The target is a DUF971 domain-containing protein from a Chloroflexota bacterium.

Target sequence: MSEERPRPVQIAVYRRSRVMRVGWSDEHESEHPWEHLRWNCPCAECQGEMGVPGRLRFTERLTEDQTSMVDAVEVGRYAVQPIWQDGHSTGIYSFDLLRRLCQCPECRSAAATGP

Starting minibinder: QPPYEDDVVRYPLGSGPDDRDPDVRALIRQFRRDVRRASPAERRALRREFLRRLRAIRAARAAQ

Folding the sequences together gives this model.
């Protein structure tokens, strides 16, 4: 069983800073810029599916509407579902994914897979 | 004087309708089991089906 898996305890969306922050049970706080979340949207449309490349492969830049988060919906303590200004809402970001996307120095060091 | 406040929206976790919905909890448990055993192609299909089923459960709840 998971013996020390951090659990999410809070989500806050900062509209002026355009970030989402997740507080965790191990007292870590991850920060997720909205644009970074949109570039890493896990849905089939963004990432592609059988024989069809995802839309992000054709994208040089994301528009302001594509990176404007107008709401966020919790999925049963499993995930967050952002609602974007452009109408996109197919991304279900598990909290495991959100923790892996954290770009803080500590999380970047852990992700570098050192010896 | 109080500090300047940004436009912050806080989402208290574990109190939403999905969290209390046994159909959503069961859907999540099944999906996590299926994804662990699935190939990459199967995982994409499982994610599409997960979203479809989640939307159906939410719609049924809203119609109550």
């Amino acid at each position: 069983m998971s013996e020390e898996r951090p659990r999410p305890v809070q989500i806050a969306v900062y509209r002026r800073s355009r970030v989402m922050r997740v507080g965790w049970s191990d007292e870590h706080e991850s920060e997720h810029p909205w644009e970074h979340l949109r570039w890493n949207c896990p849905c089939a449309e963004c990432q592609g599916e059988m024989g069809v490349p995802g839309r992000l492969r054709f994208t040089e830049r994301l528009t302001e509407d594509q990176t404007s988060m107008v709401d966020a919906v919790e999925v049963g303590r499993y995930a967050v579902q952002p609602i974007w200004q452009d109408g996109h809402s197919t991304g279900i970001y598990s909290f495991d994914l959100l923790r892996r996307l954290c770009q803080c120095p500590e999380c970047r060091s852990a992700a570098a897979t050192g010896p | 004087q109080p500090p300047y406040e940004d436009d912050v929206v806080r989402y208290p976790l574990g109190s939403g309708p999905d969290d209390r919905d046994p159909d959503v909890r069961a859907l999540i448990r099944q999906f996590r089991r299926d994804v662990r055993r699935a190939s990459p192609a199967e995982r994409r299909a499982l994610r599409r089906e997960f979203l479809r089923r989640l939307r159906a459960i939410r719609a049924a709840r809203a119609a109550q």

All structures and outcomes here are computed, so every statement about binding is a prediction from a model of the interface, not a measurement.

## Round 1: R32L

R32, in the binder's first helix, packs against target Y78 and lies close to the like charge of target R5. With leucine in its place, the design ranks worse than the start. The model cannot place the variant reliably, so the reason is uncertain. Any relief from charge repulsion apparently fails to make up for losing the long arginine side chain.

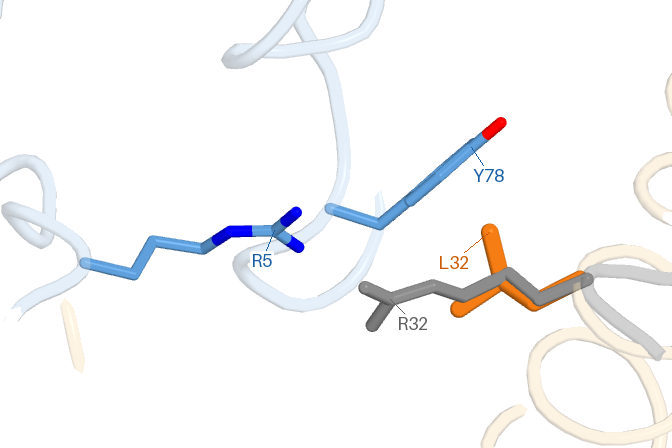
R32L overlaid on the earlier pose near target R5 and Y78, with the old side chain gray, the new one orange and target residues blue. The close-ups each come from a single predicted structure, whose polar contacts are dashed; only those that persist from model to model count as bonds in the text.

## Round 2: D7E+R44K

Binder loop residue D7 lies against target R15 and shares a backbone hydrogen bond with it, while R44, in the second helix, rests on target G48 and E49. The pair is predicted to destabilize the complex greatly, and no dependable pose emerges. Both substitutions preserve charge, which suggests that side-chain length or shape matters at one or both sites.

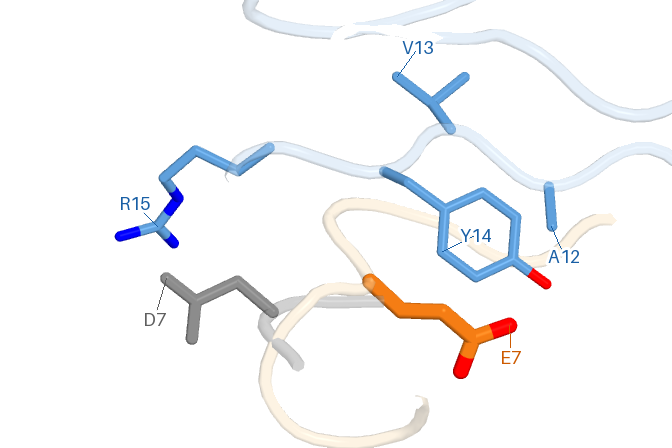
D7E beside target A12, V13, Y14 and R15.

## Round 3: Y11N+R58S

Y11, on the binder's strand, pairs its backbone with target I11, packs against I11, V13 and A72, and hydrogen-bonds to D71 and the A72 backbone. Binder R58, in the second helix, hydrogen-bonds to target Q81. The variant is far inferior by the score, and its position on the target is unresolved. Short polar side chains probably cannot cover the same surface or reach the same partners, though the blame cannot be divided between them.

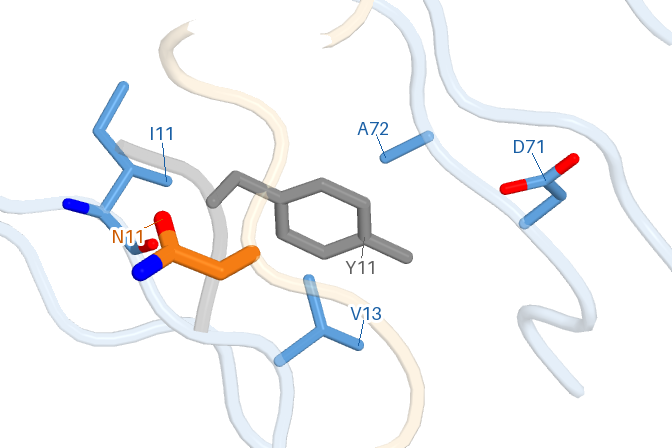
Y11N among target I11, V13, D71 and A72.

## Round 4: D6N+D7R

Binder D6 packs against target R16 and hydrogen-bonds to its backbone and to S17; its loop neighbor D7 lies along target R15. Changing both is predicted to diminish binding sharply. There is no trustworthy pose to inspect, but electrostatics offers a plausible reason: the loop loses two negative charges and gains a positive one beside the target's arginines.

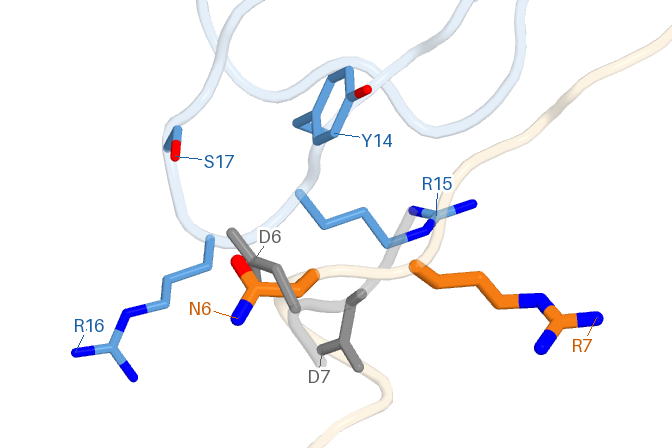
D6N and D7R near target Y14, R15, R16 and S17.

## Round 5: D6N

This round changes only binder D6, the residue touching target R16 and S17. The design ranks worse, though less severely than with D7R included, and its placement is uncertain. Asparagine is about the size of aspartate but neutral, so the charge may be useful in the way the starting design meets R16.

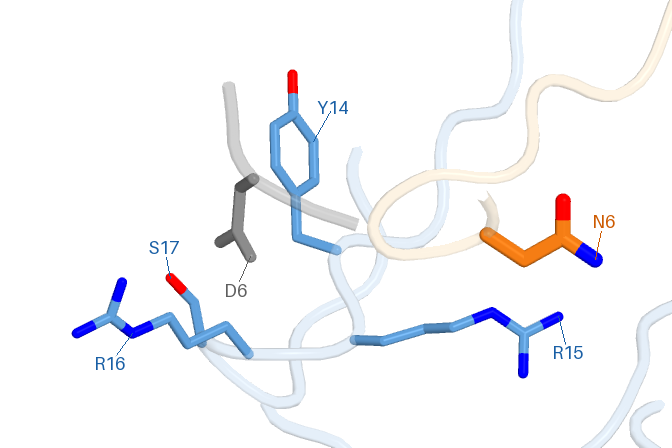
D6N overlaid on the earlier pose, with target Y14, R15, R16 and S17.

## Round 6: D7F+L54F

Phenylalanine replaces both binder D7, which contacts target R15, and binder L54, which packs against target V75 from the second helix. The result is inferior by the score. Without a reliable pose, the cause stays open: it could be the lost charge beside R15, an aromatic ring too bulky for either site, or both.

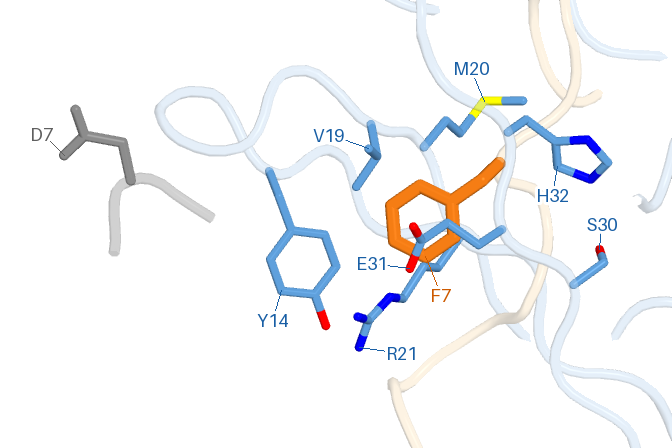
D7F overlaid on the earlier pose, with target residues including Y14, R21 and H32.

## Round 7: D7S

Here the only substitution is at binder D7, the backbone partner of target R15. Serine is predicted to destabilize the complex, and the model settles on no convincing arrangement. Every variant at position 7 has lost ground, whether the new residue is small, aromatic, positive or a longer acid. Only serine is tested alone, but the pattern suggests that a short, negative side chain suits R15.

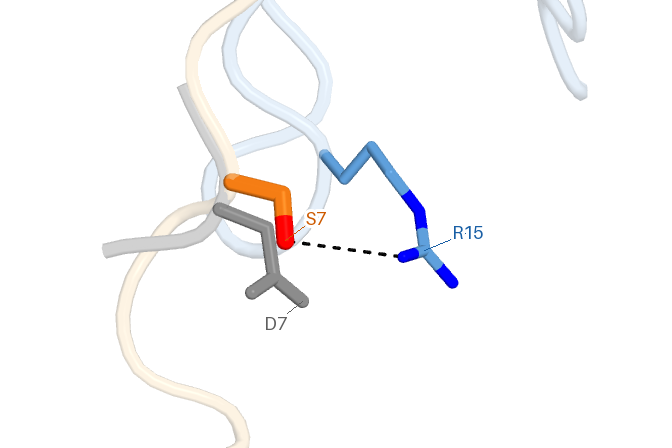
D7S next to target R15.

## Round 8: R48I

R48, in the binder's second helix, forms a salt bridge with target E49. The isoleucine variant ranks worse, so the starting design remains the running best. Its contacts cannot be read with confidence. Isoleucine cannot form a salt bridge, however, and its branched side chain favors helices less than arginine does; either could contribute.

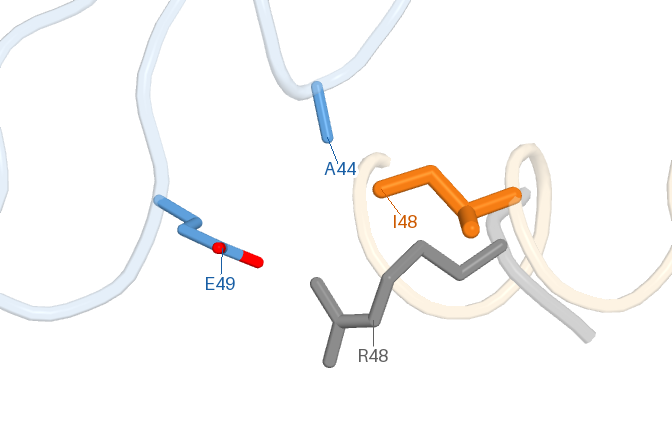
R48I overlaid on the earlier pose near target A44 and E49.

## Round 9: R10S+D19H

Binder strand residue R10 only grazes target Q10, I11 and A12, while binder loop residue D19 packs against target R77 and forms a salt bridge with it. The pair is predicted to boost binding greatly and becomes the running best.

The binder shifts on the target. Its S10 hydrogen-bonds to target Q10 and packs against A12, and its H19 makes a backbone hydrogen bond with target E74 and rests on V75. Elsewhere, binder L13 gains a backbone bond to target V9, and binder D18 reaches target E74 and the G76 backbone. Binder Y11 gives up its packing on target V13 and A72 and its bond to D71. The added backbone pairing probably outweighs these losses and the lost salt bridge, but neither substitution can be credited alone.

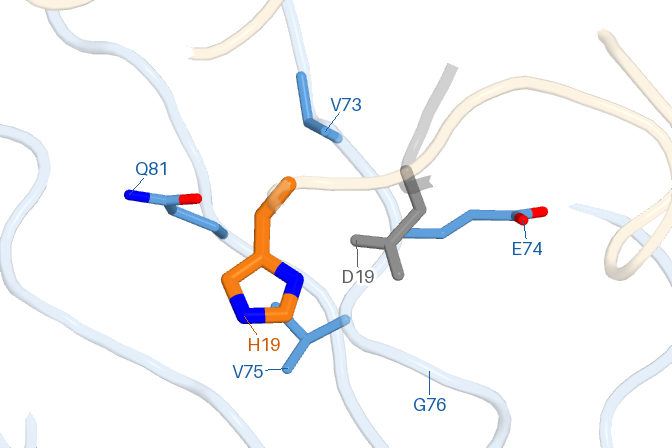
D19H with the old binder overlaid on the new pose, near target V73, E74, V75, G76 and Q81.

## Round 10: Y11F+L13A

In the running best, binder Y11 pairs with target I11, packs against I11 and E74, and hydrogen-bonds to the A72 backbone. Binder L13, in the following loop, touches target P8 through I11, E74 and F95, and bonds to the V9 backbone. The variant ranks about the same and is not kept.

F11 loses the bond to target A72 but retains the pairing and packing, and its backbone gains a bond to Q10. A13 keeps only its contacts with target P8 and V9, including the backbone bond. The tyrosine hydroxyl and the leucine's bulk both appear dispensable, unless opposing effects cancel.

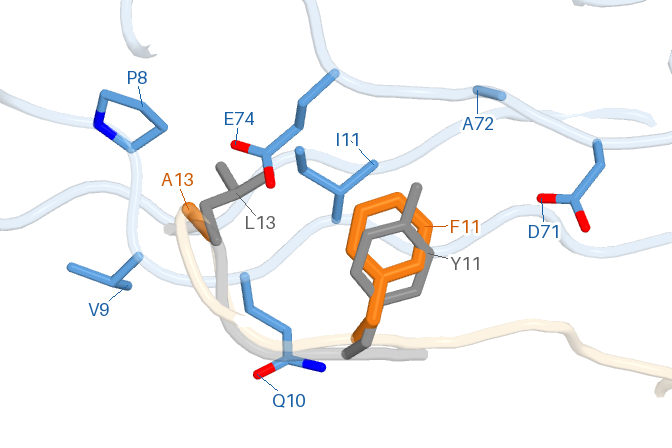
Y11F and L13A with target P8, V9, Q10, I11, A72 and E74.

## Round 11: D6N+V9T

Binder D6 now only packs against target R16, and binder strand residue V9 pairs its backbone with target V13. Together the substitutions are predicted to stabilize the complex, and both enter the running best.

N6 makes a backbone hydrogen bond to target R15. T9 keeps the strand pairing, hydrogen-bonds to R15 and packs against target D71, although binder R55 now sits near the like charge of R15. Threonine has valine's strand-friendly branched shape plus a hydroxyl, which plausibly suits these charged neighbors. D6N hurt in round 5, when D6 had hydrogen bonds to lose. It may be harmless or helpful in the shifted pose, or T9 may mask its cost.

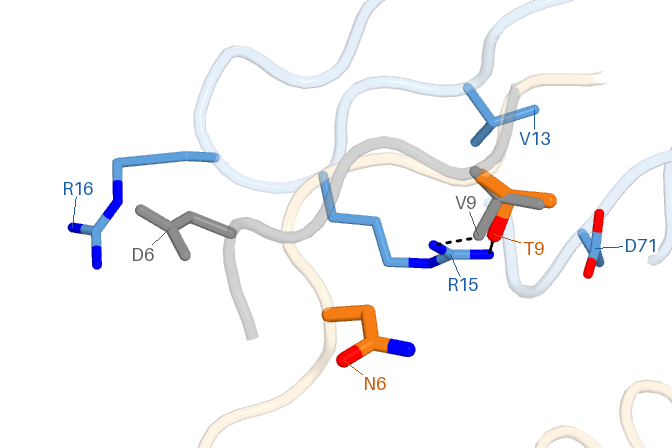
D6N and V9T near target V13, R15, R16 and D71.

## Round 12: V24I+R43M

V24, in the binder's first helix, packs against target V73. R43, in the second, forms a salt bridge with target D65 and a backbone hydrogen bond to Q85. This design is far inferior by the score and has no well-defined pose. Methionine cannot replace the charge pairing with D65, and isoleucine may crowd V73, but the two effects cannot be separated.

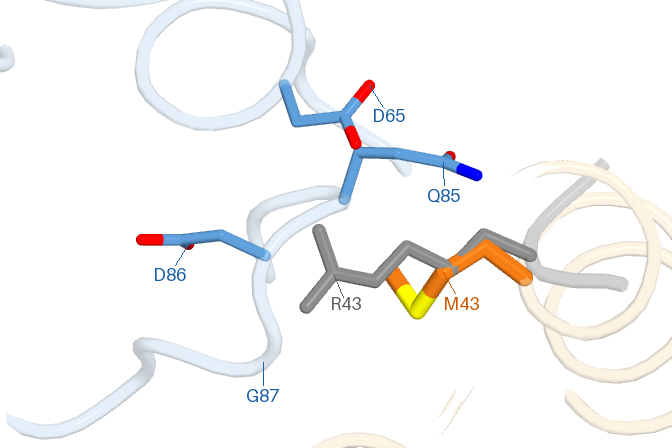
R43M near target D65, Q85, D86 and G87.

## Round 13: V8L+D18E

Binder strand residue V8 rests on target Y14, while binder loop residue D18 packs against target E74 and hydrogen-bonds to the G76 backbone. Lengthening both side chains is predicted to diminish binding severely, and the model finds no reliable placement. Glutamate may fit the loop poorly beside the acidic E74, or leucine may support the strand less well than valine. Both explanations are tentative.

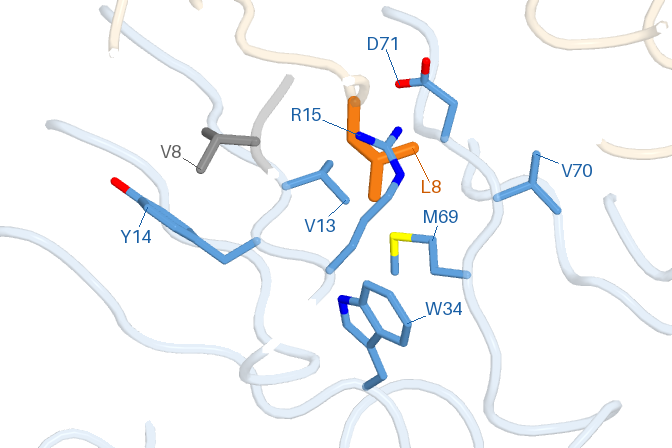
V8L overlaid on the earlier pose, with target residues including V13, Y14 and R15.

## Round 14: V8F+S10I

On the binder's strand, V8 touches target Y14, and S10 hydrogen-bonds to target Q10 and packs against A12. The variant is level by the score, so the running best stays unchanged.

F8 still lies on target Y14, and I10 trades the hydrogen bond for packing against Q10, A12 and Y14. Binder Y4 gains a bond to target R16, and binder E5 reaches target Y14 and the R15 backbone. The added contacts may simply offset the lost bond. Since phenylalanine fits at position 8, bulk alone is unlikely to explain round 13.

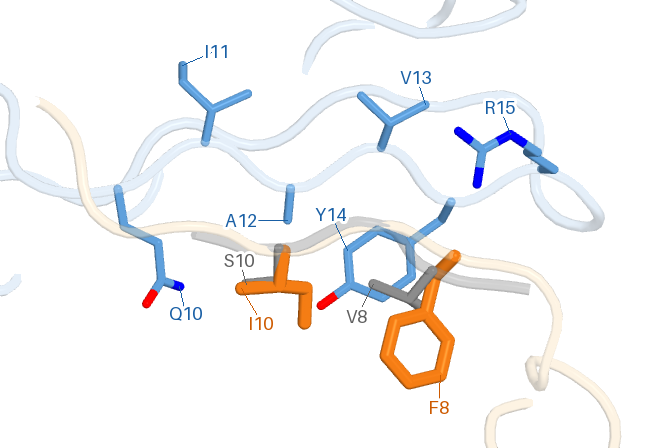
V8F and S10I along target Q10 to R15.

## Round 15: L13I

Binder L13 spans target P8 through I11, E74 and F95, with a backbone bond to V9. Isoleucine is predicted to leave binding essentially unchanged and is not carried forward. It preserves all these contacts, and binder Y11 adds a backbone bond to target Q10. As in round 10, the exact shape of this side chain seems to matter little.

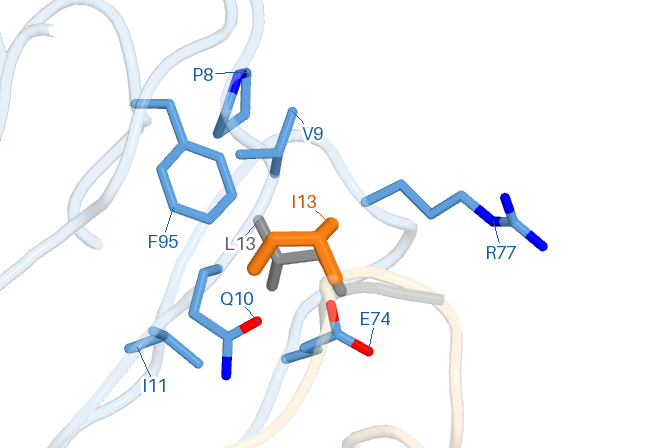
L13I among target P8, V9, Q10, I11, E74 and F95.

## Round 16: L13P

Proline replaces binder L13, with its broad packing from target P8 to F95 and its backbone bond to V9. The design ranks better and becomes the running best.

P13 packs only against target P8, V9 and I11, and, lacking an amide hydrogen, loses the backbone bond. Binder D18 also loses its bond to target G76, and binder V24 leaves target V73. Meanwhile, binder E5 gains packing on target Y14 and bonds to the R15 and R16 backbones. The local contacts do not explain the gain. Proline may stiffen the loop in a useful shape, which alanine and isoleucine would not do.

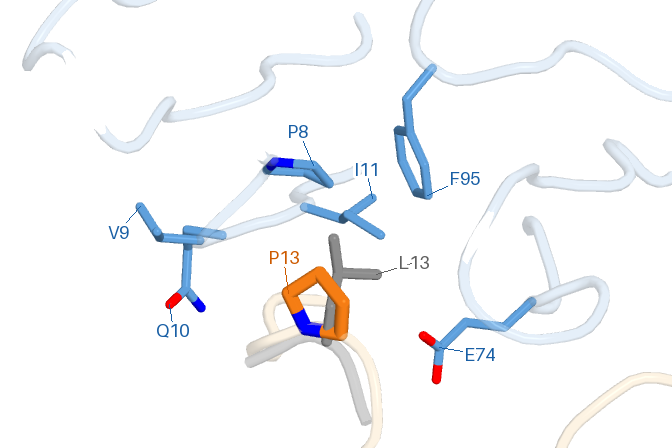
L13P near target P8, V9, Q10, I11, E74 and F95.

## The resulting design

The best design overall carries D6N+V9T+R10S+L13P+D19H. It ranks far better than the start, and its interface is predicted with confidence.

Final sequence: QPPYENDVTSYPPGSGPDHRDPDVRALIRQFRRDVRRASPAERRALRREFLRRLRAIRAARAAQ

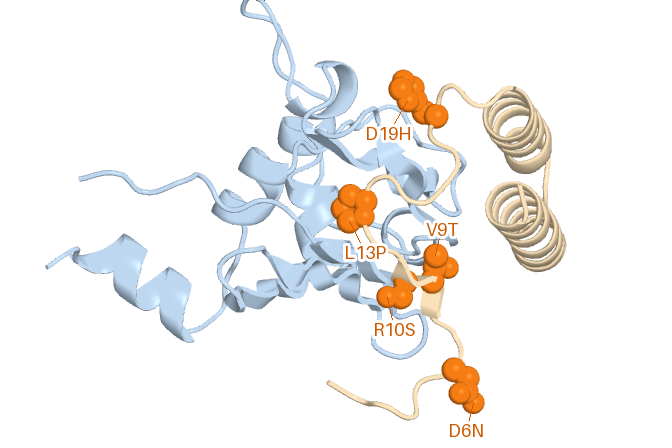
The whole final complex, with the target pale blue, the binder pale orange and side chains that differ from the start as orange spheres.

## What the target wants

The predictions favor a binder strand paired with the target's backbone at I11, V13 and R15. Binder position 7 favors aspartate, which ends up in a salt bridge with target R15, and binder E5 hydrogen-bonds along target R15 to S17. Threonine at 9 suits target R15 and D71. Positions 8 and 10 accept valine with serine, or phenylalanine with isoleucine. Position 11 appears to need an aromatic ring against target I11, and proline does best at 13. Beyond it, binder G14 and H19 hydrogen-bond to target E74.

The helices supply hydrophobic packing, with binder I28, F31, F50 and L51 covering the patch formed by target V70 and I83, though these positions were never varied. Binder R43 and R58 form salt bridges with target D65 and D71.

The predictions argue against replacing binder D7, shrinking Y11 and R58 together, or swapping R32, R43 or R48 for hydrophobic residues, although much of this evidence comes from paired substitutions or the starting pose. They also warn against assuming that conservative substitutions are safe, or that an effect seen in one pose will hold in another.